User: The target is an AraC family transcriptional regulator from Paenibacillus: MALRRFKEKLDTGFAAEFRITELAEQTGFSAVYLRRTFAARYGCSPKEYLDQLRNEHAVRRLRFTDDSITDIARACGYSDVYQFSKAFKKRNGFSPTEYRRMHGG

The starting nanobody binder, numbered sequentially like the target, is: QVQLQESGGGLVQAGGSLRLSCAASGRTSDIYTTGWFRQAPGTEREFVAAIKWIGGKTYYADSVKGRFTISIDKAKNTVYLQMNSLKPEDTAVYYCAAVVKRKNYYLKGYWGQGTQVTVSS

Computed backbone of the complex, before any changes:
């Protein structure tokens, strides 16, 4: 129950700038306990899960919209476009601009 | 999981032609799009052309439209870039790039090692 609520908050709030530890406190669990149980249940840490949601959102926006790279970074919870672009490239193999161009944008 | 090997680069005079090849190996059935980027010294890597493996739709940078043609031979898992009417401005290292289908709209990118194209005046 509490673990599912925590995951739901990640699923709906991934674009918000927040601390995993603060979110975990709302569930009544310690951050250490929640991280362990989340990993056991879902196969990755809460942070890795959040990063995955942000990446999936970024990929969809790059493919299906004309939104600027800056707007996409903000929509994914990044305040620094450079940090977004670096993280995106590390994960996907392309910069956001390169990724878009391969799909006609 | 996908490896790309470029070939066909070299030295050519302005107005000449070259054909670049990009041979894909590994899990090639998952490839969605293959294309070419290029990078001259002191510049950012720029898009040249791409082709979808299904349907064959092509995309070109404005600077190469009408001069370059991208094509695919699926039997050989190879994408070609025919470069005609070459200009000194086309001098760069040309990189093959592929986008491979993953789950949840995720498409992962792979790069070749690059092949040098030099256009002399």
């Amino acid at each position: 129950m509490a673990l599912r609520r925590f995951k739901e908050k990640l699923d709906t709030g991934f674009a918000a700038e927040f601390r995993i530890t603060e979110l975990a406190e709302q569930t009544g669990f310690s951050a250490v306990y929640l991280r362990r149980t989340f990993a056991a249940r879902y196969g990755c840490s809460p942070k890795e899960y959040l990063d995955q949601l942000r990446n999936e959102h970024a990929v969809r926006r790059l493919r299906f919209t004309d939104d600027s790279i800056t707007d996409i970074a903000r929509a994914c919870g990044y305040s620094d476009v450079y940090q977004f672009s670096k993280a995106f490239k590390k994960r996907n193999g392309f910069s956001p601009t390169e990724y878009r161009r391969m799909h006609g944008g | 999981q996908v490896q790309l090997q470029e070939s066909g680069g070299g030295l050519v005079q302005a107005g000449g032609s070259l054909r670049l090849s990009c041979a894909a190996s590994g899990r090639t059935s998952d490839i969605y799009t293959t294309g070419w980027f290029r990078q001259a010294p002191g510049t950012e890597r720029e898009f040249v052309a791409a082709i979808k493996w299904i349907g064959g739709k092509t995309y070109y940078a404005d600077s190469v439209k009408g001069r370059f043609t991208i094509s695919i031979d699926k039997a050989k898992n190879t994408v070609y870039l025919q470069m005609n009417s070459l200009k000194p401005e086309d001098t760069a290292v040309y990189y093959c790039a592929a986008v491979v289908k993953r789950k949840n709209y995720y498409l992962k990118g792979y790069w070749g090692q690059g092949t040098q194209v030099t256009v002399s005046s």

Model: All structures and shifts in binding here are computed, not measured.

User: Tell me whether Gly109Gln leaves the binder binding better or worse.

Model: Worse, by prediction. The binder's Gly109, in CDR3, makes a backbone hydrogen bond with target Asn92. Glutamine instead packs against target Phe94 and His103, the pose shifts, and binder Trp111 loses its bond to target Gly93. There seems to be little room for a side chain.

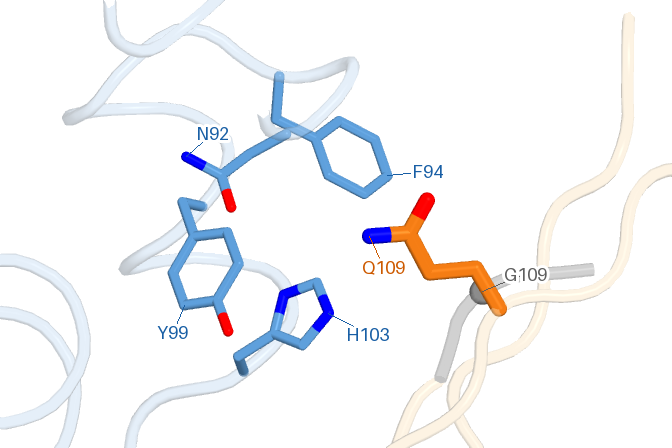
Gly109Gln near target Asn92, Phe94 and His103, with the old binder overlaid on the new pose (old residue gray, new orange, target blue). Each close-up shows one of several predicted models, with close polar atoms joined by dashes; some don't hold up in repeat predictions, and the text doesn't count them.

User: Does Leu107Ile weaken the interaction?

Model: No, the modelled interaction tightens, and this becomes the reference, the best design so far. This CDR3 residue keeps target Tyr99 and trades Arg63 and His103 for Asn92, while binder Tyr105 reaches target Glu56. Earlier branching in the side chain may seat the loop better.

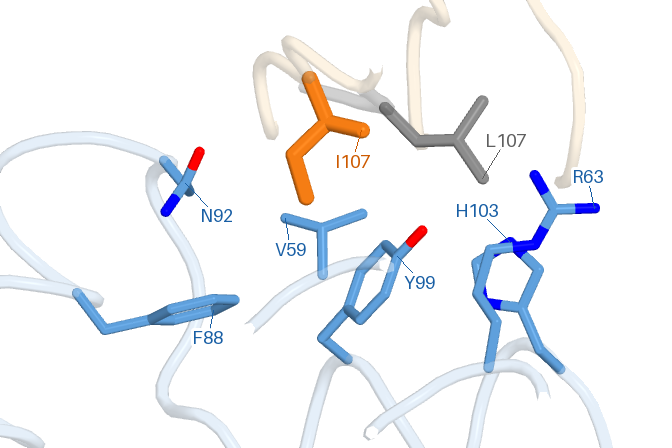
Leu107Ile among target Arg63, Asn92, Tyr99 and His103.

User: True or false: Asn104Glu + Tyr105Phe strengthens binding.

Model: True, predicted binding improves, and both changes join the reference. Where asparagine had no lasting contact, binder Glu104 forms a salt bridge with target Arg63. Binder Phe105 keeps target Glu56 and Val59 and adds Arg60 and Phe64. Charge pairing and broader packing could each contribute.

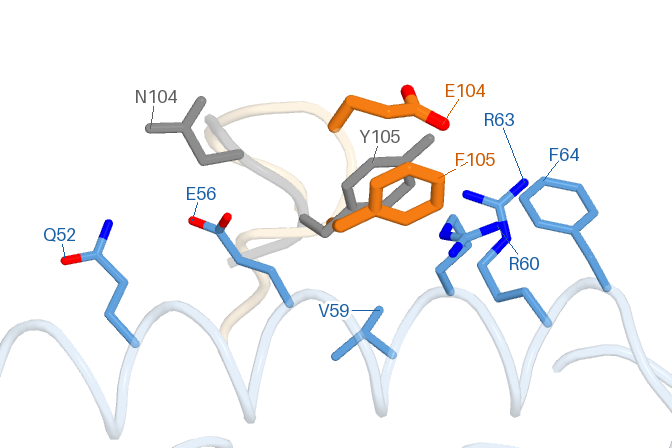
Asn104Glu + Tyr105Phe beside target Glu56, Val59, Arg60, Arg63 and Phe64.

User: What is your verdict on Gly109Tyr: help, hindrance or neither?

Model: A major hindrance in the prediction, with no reliable binding pose emerging. A bulky ring probably cannot fit where glycine lets the binder's backbone approach target Asn92.

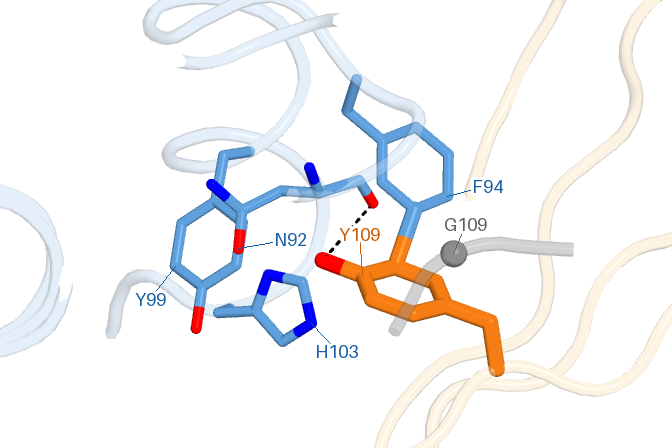
Gly109Tyr with target Asn92, Phe94, Tyr99 and His103.

User: Is binding better or worse with Tyr59Ile?

Model: Neither; computed binding looks about equal, so the reference stays. Either side chain at this CDR2 position rests against target His103 and Gly104, suggesting the ring is dispensable.

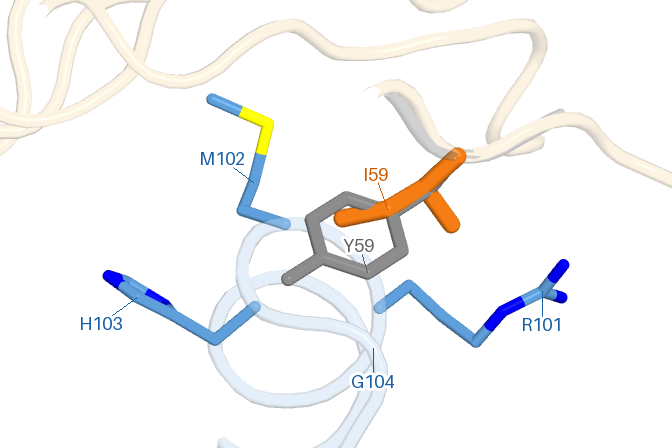
Tyr59Ile next to target His103 and Gly104.

User: Does Tyr32Phe + Tyr59Asn weaken the interaction?

Model: No, the predicted interaction is essentially unaffected, and neither change is kept. In CDR1, Phe32 meets target His103 as tyrosine did. Binder Asn59 swaps packing for a hydrogen bond to target Arg101's backbone. Binder Thr33 loses a hydrogen bond to His103 at no evident net cost.

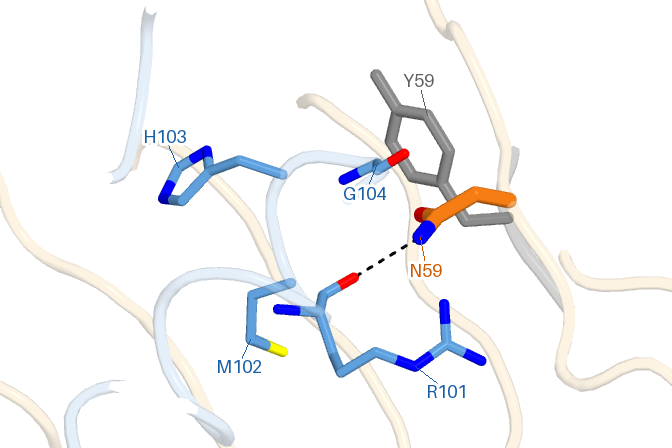
Tyr59Asn near target Arg101, His103 and Gly104.

User: True or false: Arg102Leu + Lys103Gly + Lys108Gln strengthens binding.

Model: False; modelled binding is essentially unchanged, and the reference stands. Binder positions 102 and 103 have no persistent target contact before or after. Lys108 only grazes target Asn92, and glutamine merely brushes Arg91 through Gly93, so these CDR3 side chains probably contribute little.

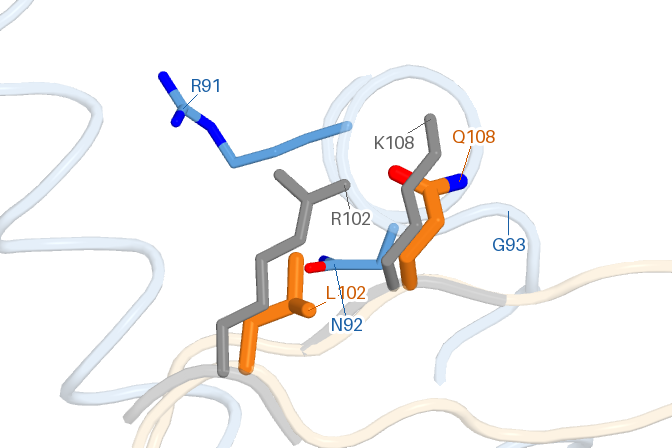
Arg102Leu and Lys108Gln, with target Arg91, Asn92 and Gly93.

User: Is Ser29Asp + Thr33Ser + Lys108Gln a help, a hindrance or neither?

Model: Neither, by prediction, so none is carried forward. Binder position 29 stays out of contact and Gln108 remains peripheral. Binder Ser33 gives up threonine's hydrogen bond to target His103 and most of its packing on Met102, losses that appear tolerable.

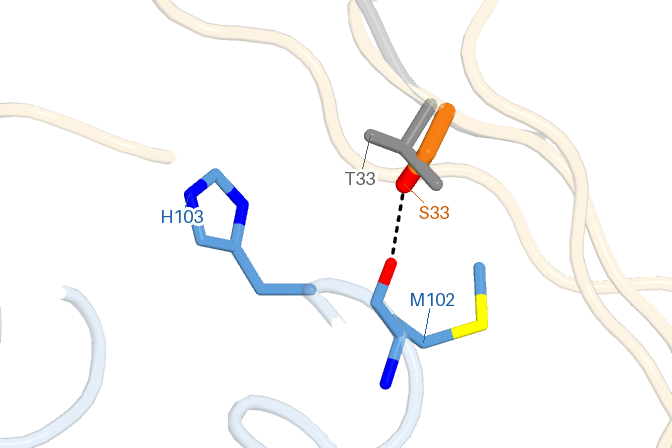
Thr33Ser beside target Met102 and His103.

User: Tell me whether Thr34Val + Gly109Thr + Tyr110Asp leaves binding better or worse.

Model: Far worse, as computed, with no dependable pose. In the reference, binder Thr34 and Tyr110 only skim target Met102 and Phe94, respectively. Losing Gly109's close approach to target Asn92 is a plausible cause, but the other changes could share the blame.

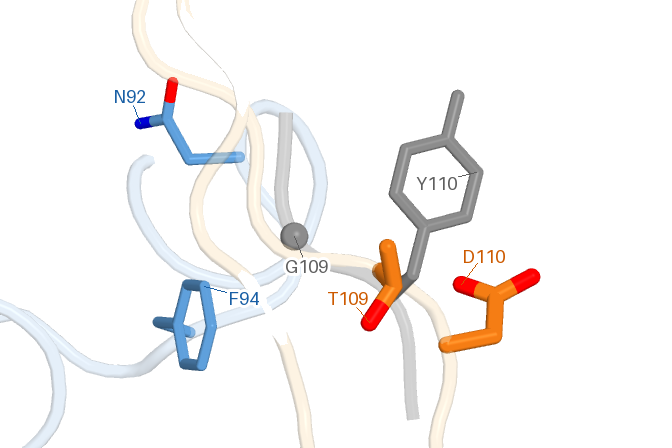
Gly109Thr and Tyr110Asp overlaid on the reference pose, near target Asn92 and Phe94.

User: Does Tyr32Asn + Thr33His + Gly109Gln weaken the interaction?

Model: Yes, the predicted interaction weakens severely, and no convincing pose forms. These changes replace binder residues that met target His103, Met102 and Asn92. Gly109Gln was harmful alone, and the two CDR1 changes may compound it.

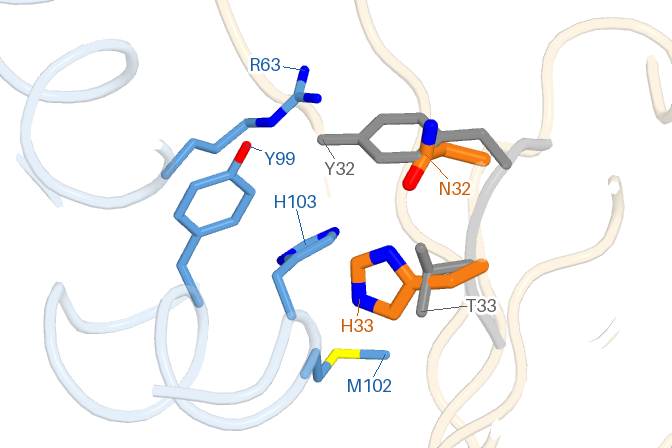
Tyr32Asn and Thr33His overlaid on the reference pose, near target Met102 and His103.

User: True or false: Tyr32Leu + Glu104Met strengthens binding.

Model: False; modelled binding gets weaker. Binder Leu32 loses tyrosine's contact with target His103, and uncharged Met104 cannot keep the salt bridge to target Arg63. Neither finds a new partner, so either loss could be responsible.

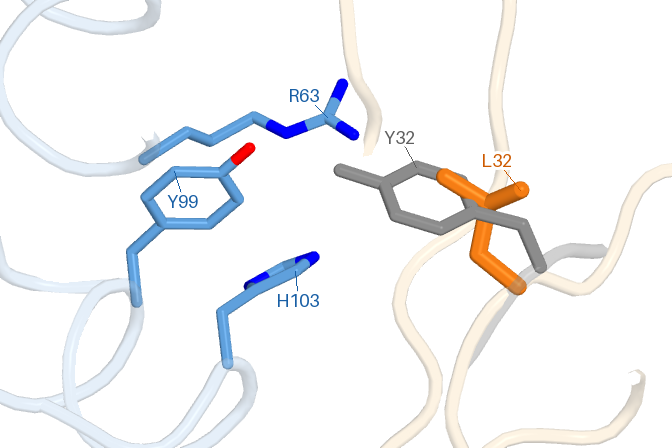
Tyr32Leu with target Arg63, Tyr99 and His103.

User: What is the verdict on Tyr32Arg + Lys101Leu + Ile107Met?

Model: A predicted hindrance. Binder Leu101 removes a positive charge near target Arg63, which should be favorable. However, binder Arg32 loses target His103, and flexible Met107 only brushes its neighbors where isoleucine sat against target Val59, Asn92 and Tyr99. The lost packing probably outweighs any relief from repulsion.

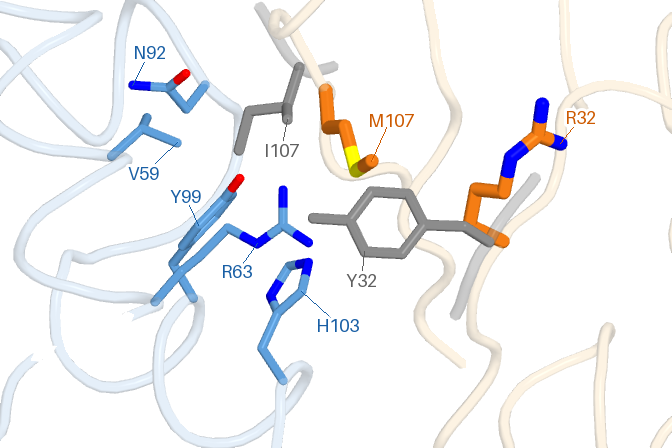
Tyr32Arg and Ile107Met among target Val59, Arg63, Asn92, Tyr99 and His103.

User: Is binding better or worse with Tyr110Asn?

Model: Much worse, by prediction. Tyrosine only grazes target Phe94, and asparagine has no lasting contact. Binder Thr33 and Ile107 also lose target His103 and Val59, respectively, but the contacts hardly explain so large a drop. Perhaps the ring supports CDR3's shape.

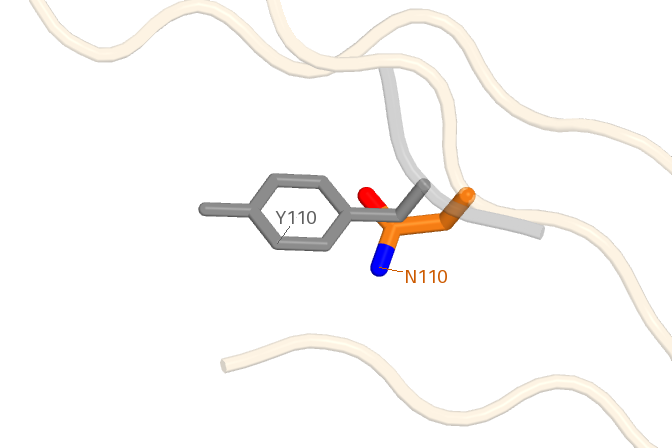
Tyr110Asn, with no target residue close enough to be drawn.

User: Does Phe105Asp weaken the interaction?

Model: Yes, the computed interaction weakens. Binder Asp105 gains a salt bridge with target Arg60, but abandons Val59 and Phe64 and sits against the like-charged Glu56. This patch appears to value a nonpolar ring above an ion pair.

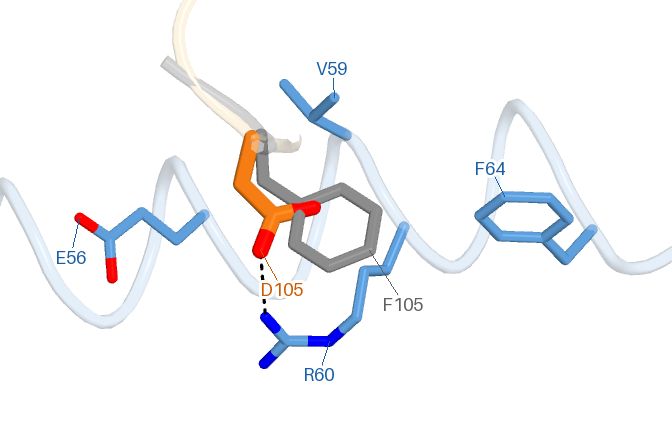
Phe105Asp facing target Glu56, Val59, Arg60 and Phe64.

User: True or false: Val99Asp strengthens binding.

Model: False; predicted binding is essentially unchanged, and valine stays. In CDR3, it nestles among target Phe94, Tyr99, Met102 and His103. Aspartate keeps Phe94 and hydrogen-bonds to His103, which may offset the lost packing.

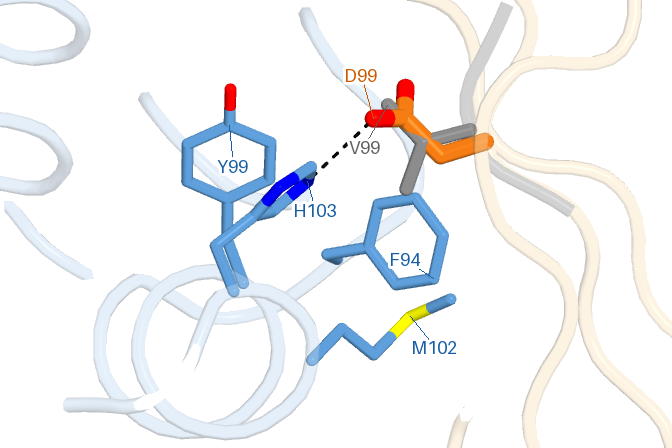
Val99Asp among target Phe94, Tyr99, Met102 and His103.

User: Is Ala98Ser + Lys108Arg + Tyr110Asn a help, a hindrance or neither?

Model: A large hindrance in the model. Binder positions 98 and 108 make only glancing contacts before and after, and Asn110 again loses target Phe94. Tyr110Asn was very damaging alone, so it is the likely cause.

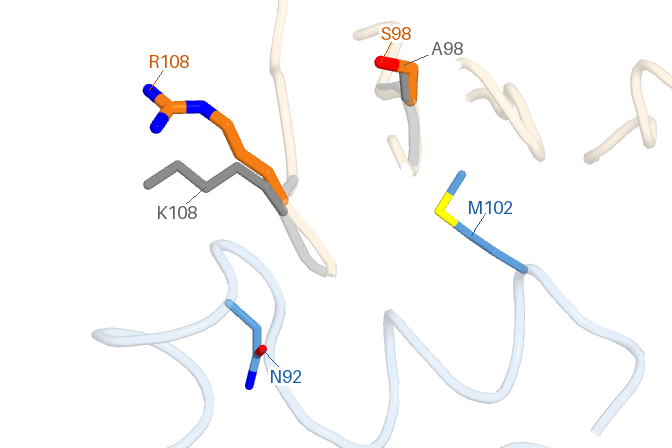
Ala98Ser and Lys108Arg near target Asn92 and Met102.

User: Tell me whether Tyr32Asp + Thr34Val + Arg102Leu leaves binding better or worse.

Model: Better, by prediction, and all three enter the reference. Binder Asp32 replaces packing against target His103 with a hydrogen bond, and binder Lys108 gains one to target Arg91's backbone. Val34 skims target Met102 as threonine did, and Leu102 stays out of contact. Asp32 is a plausible contributor, but no trial isolates it.

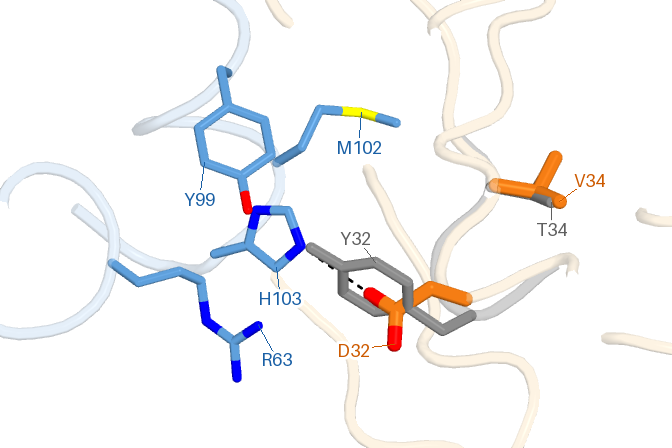
Tyr32Asp and Thr34Val near target Arg63, Met102 and His103.

User: Which design is best overall?

Model: The one carrying Tyr32Asp + Thr34Val + Arg102Leu + Asn104Glu + Tyr105Phe + Leu107Ile. It has a confidently modelled interface and is predicted to bind far better than the start: QVQLQESGGGLVQAGGSLRLSCAASGRTSDIDTVGWFRQAPGTEREFVAAIKWIGGKTYYADSVKGRFTISIDKAKNTVYLQMNSLKPEDTAVYYCAAVVKLKEFYIKGYWGQGTQVTVSS

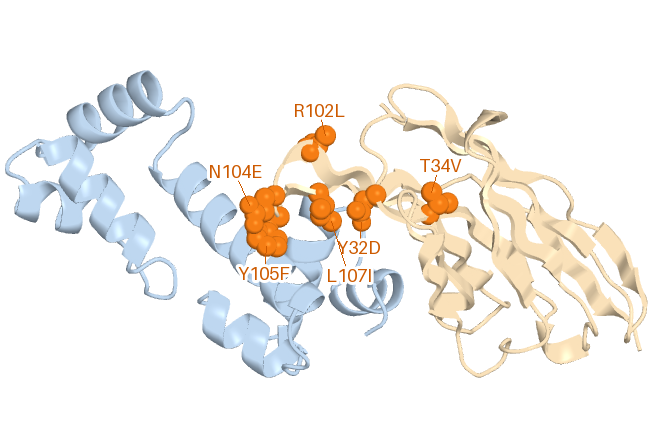
The final complex, with the target pale blue, the binder pale orange and side chains differing from the start as orange spheres.

User: What does this target want from a binder?

Model: The predictions favor close backbone contact with the target's Arg91 to Gly93 stretch, with glycine at binder position 109. They also favor nonpolar packing: binder Phe105 against target Val59, Arg60 and Phe64, and Ile107 against target Asn92 and Tyr99.

Binder framework residues Phe37, Phe47 and Trp111 cover target Phe94, Glu98 and Met102, while binder Arg45 pairs with Glu98, though no trial tests these. Acidic residues at binder positions 32 and 104, near target His103 and Arg63, accompany predicted gains, but neither is tested alone and the Glu104 salt bridge does not appear in the final model.

Binder positions 59, 99 and 108 look tolerant. The predictions argue against adding a side chain at 109, trading Phe105 for a negative charge, or replacing Tyr110 with a small polar residue, however little it touches the target.